The target is Fur-regulated basic protein FbpA from Clostridium.

Target sequence: MSIMELNKRDLRHINKNLKYLMEQTTQQYKELNIPLSEKDYILLENAMLKALKNIKIKNKQKYTPKKYRH

Starting nanobody, numbered sequentially rather than by an antibody scheme: QVQLVESGGGLVQPGGRLRLSCAASGFTLSILIMQWYRQSPGTERELVAAIVIEDGSADYGDSVKGRFTISRDNAKTTVYLEMNSLKPEDTATYYCSALTRTSVYWGRGTQVTVSS

Predicted starting complex, target first:
Amino acid sequence: MSIMELNKRDLRHINKNLKYLMEQTTQQYKELNIPLSEKDYILLENAMLKALKNIKIKNKQKYTPKKYRH
Amino acid sequence: QVQLVESGGGLVQPGGRLRLSCAASGFTLSILIMQWYRQSPGTERELVAAIVIEDGSADYGDSVKGRFTISRDNAKTTVYLEMNSLKPEDTATYYCSALTRTSVYWGRGTQVTVSS
């Protein structure tokens, strides 16, 4: 396959990390008195989700044992 | 120390174009996302564009879609905002933001004024 697929375990970890990062980001916006509209929140959440998926995919490629690569 | 420095703002006529830059330095954690926000006097900050640093994929606020393009230079941790077909309502202070896995960082802003 041209890119590694994410399994159910990978997606659970990504979703937990996403929730954590969005909570931390929301807290930082609150501390700075910067409002985060529902539309902007969704836009940022989607970007963060994509970032986390890309990191997970690259980590899987990097740590695949040599005998299972081609 | 961690620093985000915006540049490239200025005065431009309606229909004109500008290119903003945001240079990031001093980060010890990987930057996951960089963003541009803008704010006019008497309004709340508005998300303009976001870019995923690793793969360059981008998202835009509705008011700028098709006119603005965000891009990045991974080697220098610099992001750009290409602004085309500028309108008076684009007048604002533009702020760069960077998100790591733990924190949000903000620059001091650069002024864009669109006026005839």
């Amino acid at each position: 396959m041209s890119i590694m697929e994410l399994n159910k375990r990978d997606l659970r970890h990504i979703n937990k990390n996403l929730k954590y990062l969005m909570e931390q980001t929301t807290q930082q916006y609150k501390e700075l008195n910067i409002p985060l509209s529902e539309k902007d929140y969704i836009l940022l959440e989607n970007a963060m989700l994509k970032a986390l998926k890309n990191i997970k995919i690259k980590n899987k490629q990097k740590y695949t044992p040599k005998k299972y690569r081609h | 120390q961690v620093q985000l420095v915006e540049s490239g703002g200025g005065l431009v006529q309606p229909g004109g174009r500008l290119r903003l830059s945001c240079a990031a330095s001093g980060f010890t954690l990987s930057i996951l996302i960089m963003q541009w926000y803008r704010q006019s006097p008497g309004t709340e900050r508005e998300l303009v564009a976001a870019i995923v640093i690793e793969d360059g994929s981008a998202d835009y606020g509705d008011s700028v879609k098709g006119r603005f393009t965000i891009s990045r230079d991974n080697a220098k941790t610099t992001v750009y905002l290409e602004m085309n077909s500028l309108k008076p309502e684009d007048t604002a202070t533009y702020y760069c933001s960077a998100l790591t896995r733990t924190s949000v960082y903000w620059g001091r802003g650069t002024q864009v004024t669109v006026s005839s």

All structures and outcomes below are computed predictions about the binding interface, not measurements.

## Round 1: S57T+L99N

In the starting nanobody, the first parent, Ser57 of CDR2 lies against target Lys50 and hydrogen-bonds to it, while Leu99 of CDR3 rests on target Leu44. Computed scoring places S57T+L99N far above the parent, and the pair is carried forward.

Thr57 only grazes Lys50, but Asn99 hydrogen-bonds to target Thr25 and contacts target Met48. The backbone of binder Leu47 also gains a hydrogen bond to target Asp40. The new polar anchor at position 99 plausibly helps, although neither replacement is tested alone.

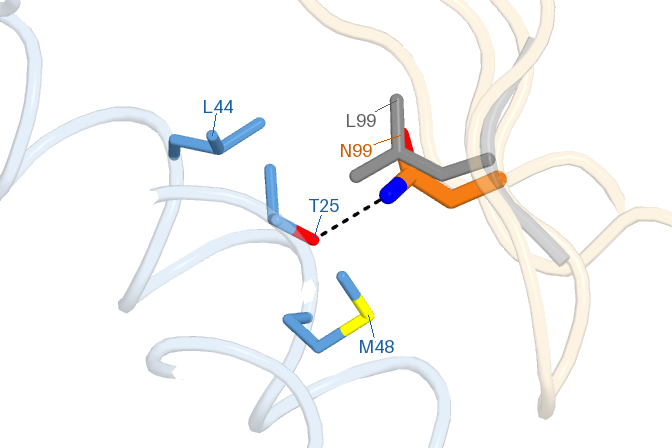
L99N, with the old side chain in gray, the new one in orange, and target Thr25, Leu44 and Met48 in blue. Only one of the repeated predictions is pictured each time, with dashes for its possible hydrogen bonds; the text counts only contacts that most of the models share.

## Round 2: T102S

Consider T102S, at a CDR3 threonine that only brushes target Leu21 and Gln28. Predicted affinity is essentially neither raised nor lowered, and the parent stays.

Ser102 makes the same faint contacts, while binder Trp106 loses its packing against target Leu32. The threonine's methyl group appears to contribute little.

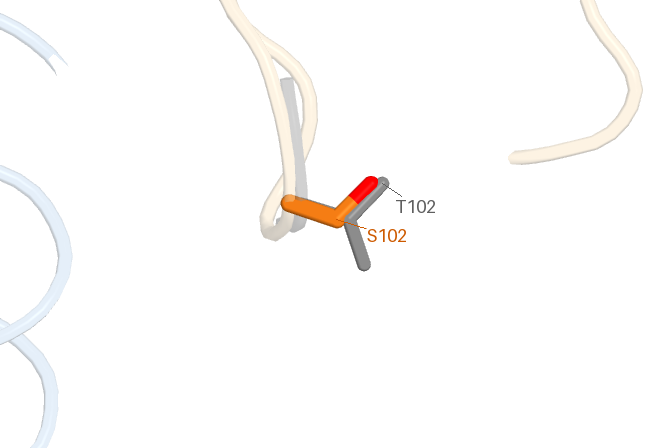
T102S, with no target residue near enough to be drawn.

## Round 3: L32V+R101N

Binder Leu32, in CDR1, lightly touches target Leu21, Met48, Ala51, Leu52 and Ile55. Arg101 in CDR3 skims an overlapping patch of target Asn17, Leu21, Leu52 and Ile55. As a variant of the parent, L32V+R101N is predicted to be a far weaker binder, and it is dropped.

The nanobody can no longer be placed reliably on the target, so no contacts explain the loss. One possibility is that two shorter side chains leave this largely hydrophobic patch uncovered.

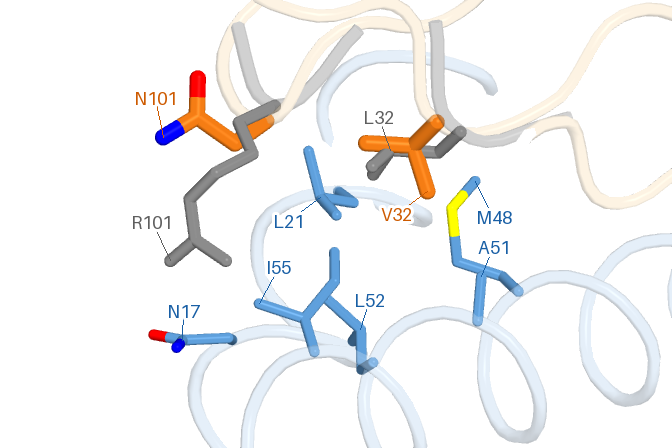
L32V+R101N, with target Asn17, Leu21, Met48, Ala51, Leu52 and Ile55.

## Round 4: L32W+I33P

Beside binder Leu32 and its light hydrophobic contacts, Ile33 of CDR1 sits against Leu44, Ala47 and Met48 on a target helix. After L32W+I33P, the nanobody is expected to bind far more loosely, and the parent is kept.

The modelled complex is too uncertain to yield contacts. Tryptophan may be too bulky, or proline, which restricts the backbone and lacks an amide hydrogen, may distort CDR1.

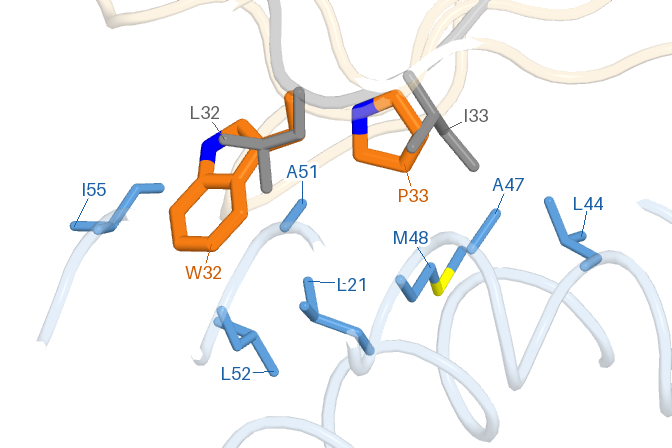
L32W+I33P, with target residues including Leu21, Leu44, Ala47 and Met48.

## Round 5: L32F+E54L

Binder Leu32 skims the hydrophobic patch, and Glu54 of CDR2 just reaches target Asn54 and Lys58. The prediction puts L32F+E54L far below the parent, so neither replacement is kept.

Phe32 settles against target Leu21, Ala51 and Ile55, Leu54 against target Asn54 and Lys58, and binder Thr57 against target Lys50. Yet salt bridges vanish between binder Asp55 and target Lys50, and between binder Asp62 and target Lys39. The added packing apparently fails to make up for lost charge pairing on a lysine-rich surface.

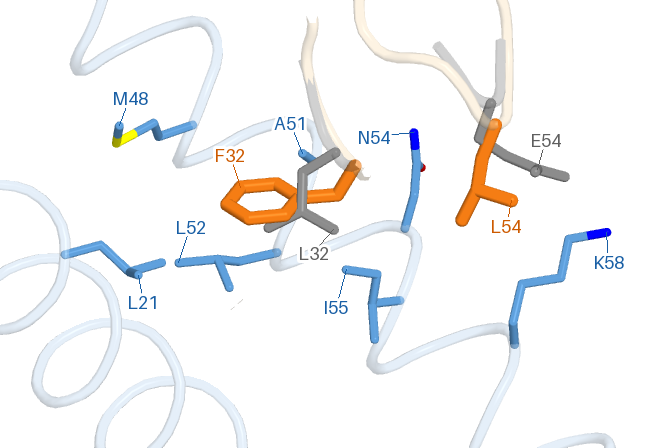
L32F+E54L, with target residues including Leu21, Ala51, Asn54, Ile55 and Lys58.

## Round 6: V52I

Consider V52I, where the CDR2 valine nestles against target Ala47, Lys50 and Ala51. Relative to the parent, computed affinity is sharply lowered, and valine stays.

Ile52 meets the same residues, so the contacts do not account for the drop. The small alanines may let the target helix approach so closely that even one extra carbon fits poorly.

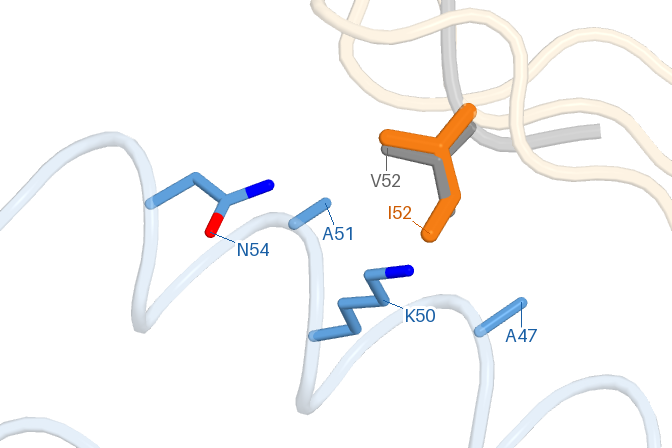
V52I, with target Ala47, Lys50, Ala51 and Asn54.

## Round 7: S103N

Ser103 of CDR3 makes only glancing contact with target Gln28. The S103N variant is modelled as about as effective a binder as the parent, which remains in place.

Asn103 is just as loosely associated with Gln28. Exchanging one small polar side chain for another seems to matter little here.

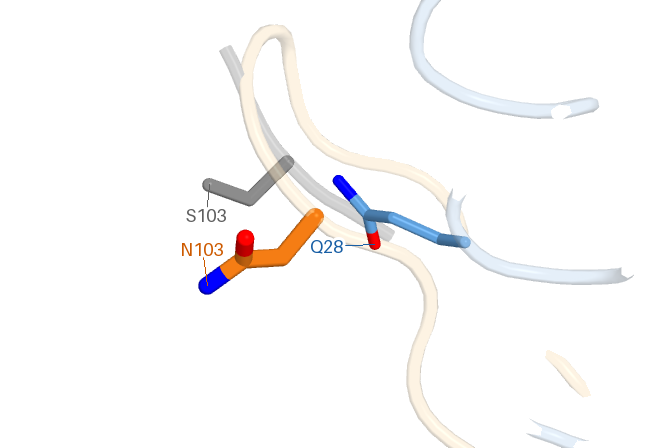
S103N, with target Gln28.

## Round 8: D55Q+S103N

Asp55 of CDR2 forms a salt bridge with target Lys50 and a hydrogen bond with target Asn54, while binder Ser103 brushes target Gln28. After D55Q+S103N, predicted binding is much looser, and the pair is discarded.

Gln55 rests on Asn54 but makes neither polar interaction, and Asn103 has no steady partner. Binder Asp59 takes up a salt bridge with Lys50 without rescuing the design. Since S103N alone is neutral, losing the aspartate is the likely cause.

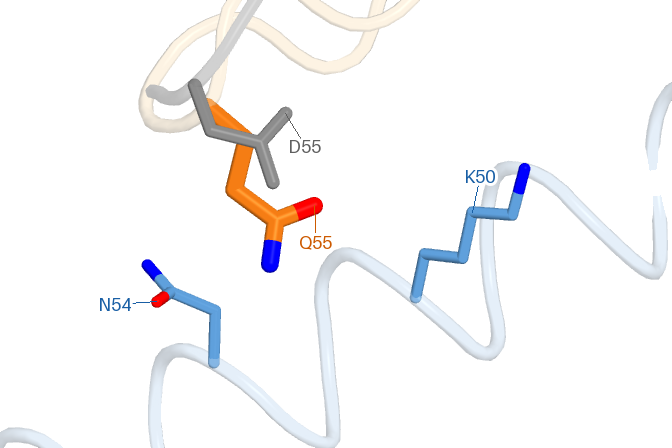
D55Q, with target Lys50 and Asn54.

## Round 9: E54H+V104Y

Binder Glu54 lightly touches target Asn54 and Lys58. Val104 of CDR3 lies against target Gln28 and Tyr29, with a backbone hydrogen bond to Gln28. Computed scoring places E54H+V104Y far below the parent, which is retained.

No dependable binding arrangement emerges, leaving the cause open. Tyrosine may crowd a site that suits valine, and histidine removes a negative charge near Lys58.

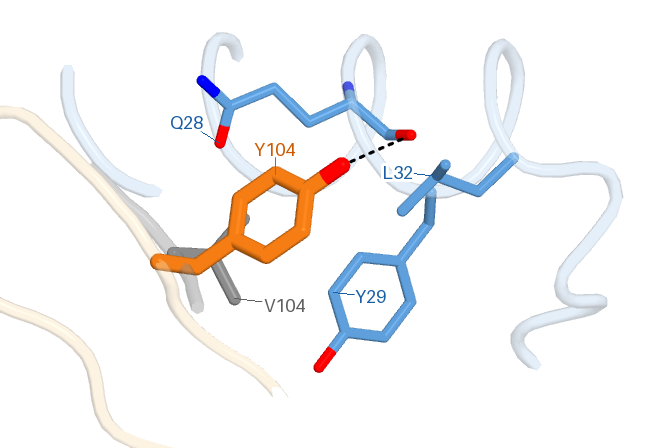
V104Y, with target Gln28, Tyr29 and Leu32.

## Round 10: E54D+N99I

Consider E54D+N99I. Binder Glu54 is in marginal contact with target Asn54 and Lys58, and binder Asn99 hydrogen-bonds to target Thr25 while resting on target Met48. Predicted affinity is greatly lowered, and the parent stands.

Asp54 gains a salt bridge with Lys58. Ile99 still meets Met48, but its side chain cannot hydrogen-bond to Thr25, and binder Gln35 loses its packing against target Leu44. Both leucine and isoleucine at position 99 thus appear in poorer designs than asparagine does. This suggests that the hydrogen bond matters, though each comparison includes a second replacement.

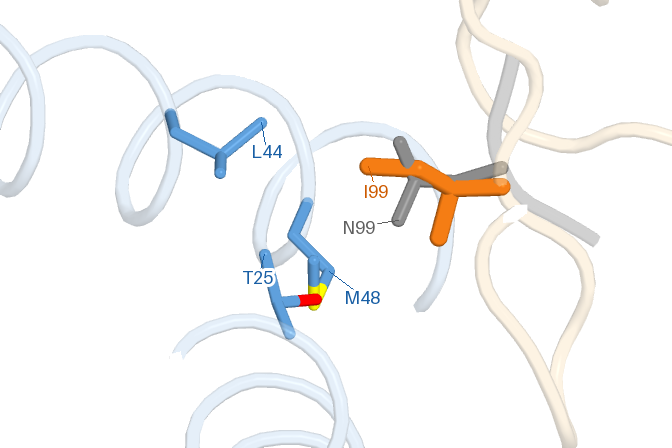
N99I, with target Thr25, Leu44 and Met48.

## Round 11: V52H

V52H replaces the CDR2 valine seated on target Ala47, Lys50 and Ala51. This variant is computed to be a far weaker binder than the parent and is set aside.

Its position on the target is too uncertain for contacts to be read. Histidine is larger and more polar than valine, so the result fits the tight site inferred from isoleucine.

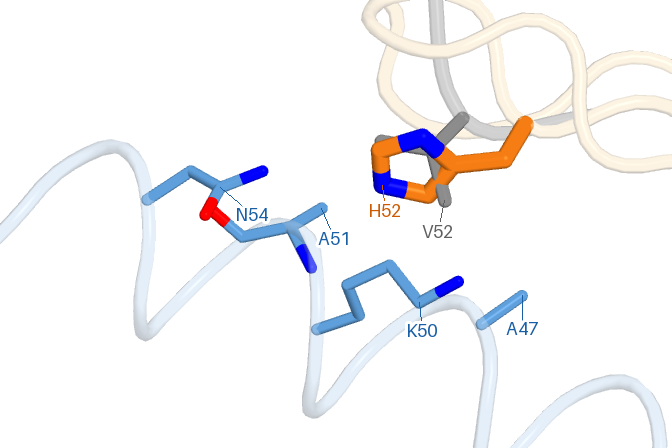
V52H, with target Ala47, Lys50, Ala51 and Asn54.

## Round 12: R101F

Arg101 of CDR3 only skims target Asn17, Leu21, Leu52 and Ile55. After R101F, the nanobody is expected to bind more tightly, and this design becomes the parent.

Phe101 packs against target Asn17, Tyr20 and Leu21, although binder Trp106 gives up its contact with target Leu32. An aromatic ring probably suits this largely nonpolar surface better than a charged group, which is costly to remove from water.

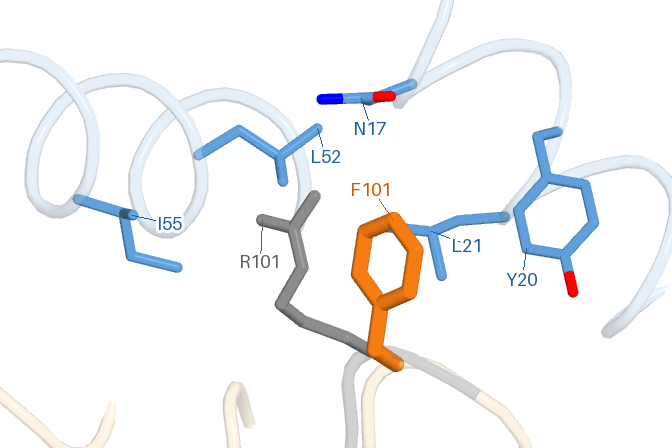
R101F, with target Asn17, Tyr20, Leu21, Leu52 and Ile55.

## Round 13: A50M+V104H

Ala50 of CDR2 just reaches target Ala47. Binder Val104 now lies against target Thr25, Gln28 and Tyr29 and keeps its backbone hydrogen bond to Gln28. The prediction ranks A50M+V104H far below the parent, and both replacements are dropped.

Met50 spreads over target Leu43, Leu44 and Ala47, and binder Thr57 gains a hydrogen bond to target Lys50. However, His104 retains only Tyr29, and binder Ile33 no longer packs against target Leu44. Hydrogen bonds from binder Leu47 to target Asp40 and from binder Asn99 to target Thr25 also disappear. The added bulk may shift the nanobody away from established contacts.

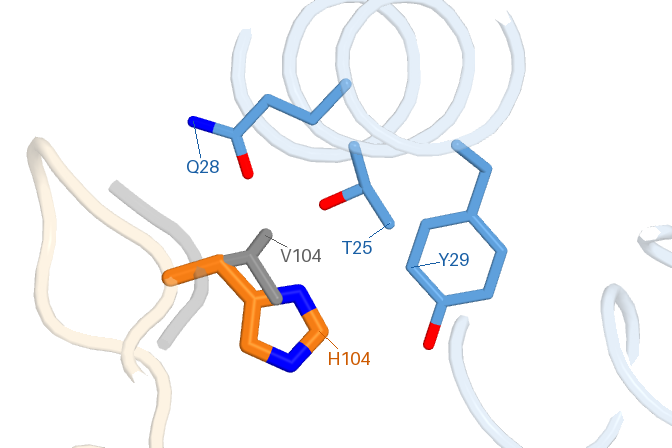
V104H, with target Thr25, Gln28 and Tyr29.

## Round 14: F101E

Consider F101E, at the CDR3 ring that lies on target Asn17, Tyr20 and Leu21. Modelled affinity falls steeply relative to the parent, so phenylalanine stays.

Glu101 merely grazes target Leu21 and Ile55. Contacts gained by binder Gln35, Thr57 and Trp106 do not compensate. With both arginine and glutamate faring worse than phenylalanine, the site seems to prefer nonpolar packing to a charge of either sign.

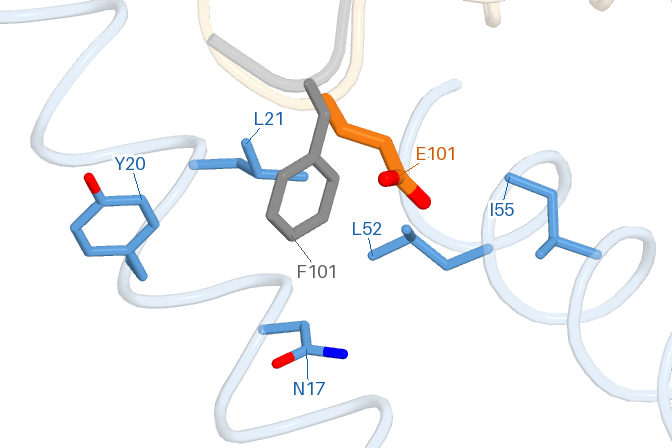
F101E, with target Asn17, Tyr20, Leu21, Leu52 and Ile55.

## Round 15: V104H

Binder Val104 contacts target Thr25, Gln28 and Tyr29, with its backbone bonded to Gln28. On its own, V104H gives a weaker predicted binder than the parent and is not kept.

His104 preserves the backbone hydrogen bond and the Tyr29 contact but loses the packing against Thr25 and Gln28. Compact valine probably fits this helix better than a ring does, consistent with the tyrosine variant. The drop is smaller than with A50M+V104H, suggesting that Met50 adds harm in that pair.

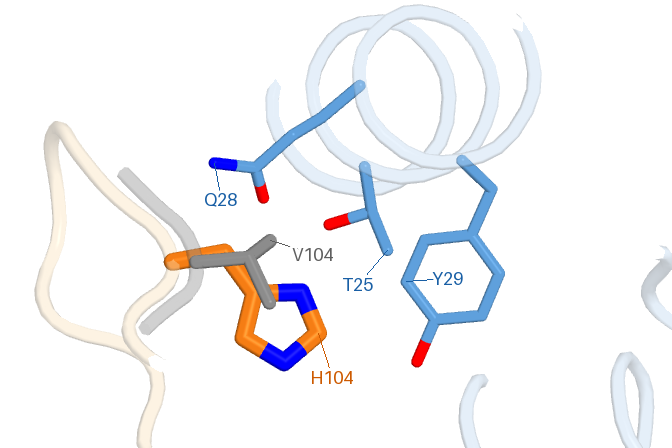
V104H, with target Thr25, Gln28 and Tyr29.

## Round 16: T102R

In the parent, Thr102 of CDR3 lightly touches target Gln24 and Gln28. After T102R, the nanobody is predicted to bind more tightly, and the replacement is kept.

Arg102 makes a backbone hydrogen bond to Gln24, as do its binder neighbours Phe101 and Ser103. Ser103 also hydrogen-bonds to Gln28. Because the gains come mostly through the backbone, arginine may act by repositioning the loop, an effect not seen with serine in the earlier parent.

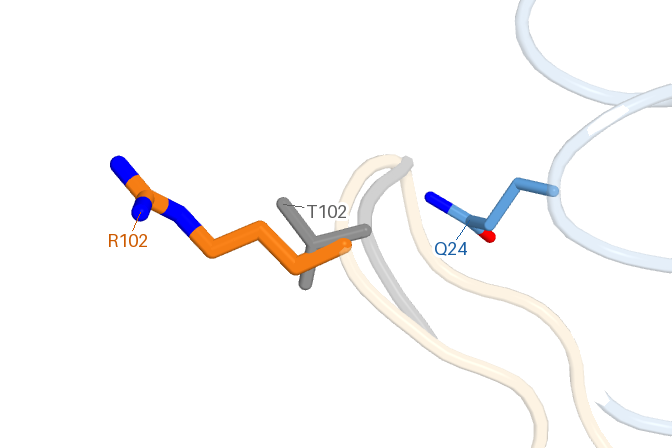
T102R, with target Gln24.

## What FbpA wants from a binder

The best design carries S57T+L99N+R101F+T102R. Its interface is modelled with confidence, and it is predicted to bind far better than the starting nanobody.

Final sequence: QVQLVESGGGLVQPGGRLRLSCAASGFTLSILIMQWYRQSPGTERELVAAIVIEDGTADYGDSVKGRFTISRDNAKTTVYLEMNSLKPEDTATYYCSANTFRSVYWGRGTQVTVSS

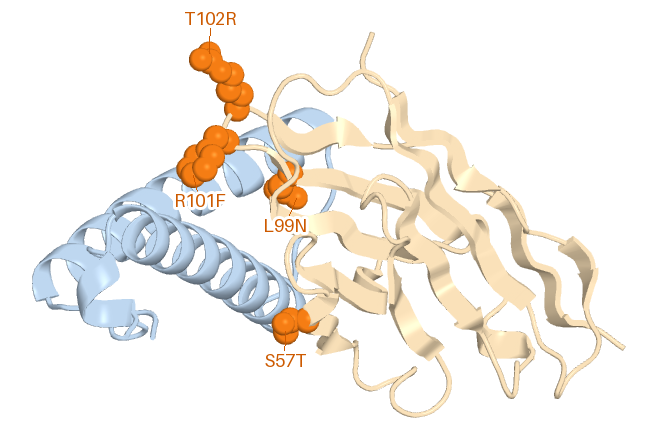
The final complex, with the target in pale blue, the binder in pale orange and the side chains of S57T+L99N+R101F+T102R as orange spheres.

The predictions favor a CDR3 that matches the helical target surface from Asn17 to Tyr29. That means an aromatic ring at binder position 101 against target Leu21, a compact valine at 104 against target Thr25, Gln28 and Tyr29, and probably a hydrogen-bonding asparagine at 99 for target Thr25. Arginine at 102 is favored, apparently because it helps the loop backbone engage target Gln24. Position 103 accepts serine or asparagine in the parent where both are tried.

In CDR2, the predictions favor small, nonpolar Val52 over target Ala47 and Ala51, and acidic Asp55 opposite target Lys50. Binder Glu54 and Asp62 extend the charge pairing to target Lys58 and Lys39, respectively. The aliphatic Leu32 and Ile33 of CDR1 cover target Met48. The framework contributes too, though it is never varied: binder Tyr37 and Trp106 meet target Tyr29, and binder Leu47 meets target Asp40 and Leu43.

The predictions argue against enlarging binder position 52, removing the charge at 55, placing a charge at 101 or putting a ring at 104. Replacements at 32, 33, 50 and 54 appear only in poorly faring pairs, so their individual effects are less certain. Across the interface, extra packing is disfavored when it comes at the cost of existing salt bridges and hydrogen bonds.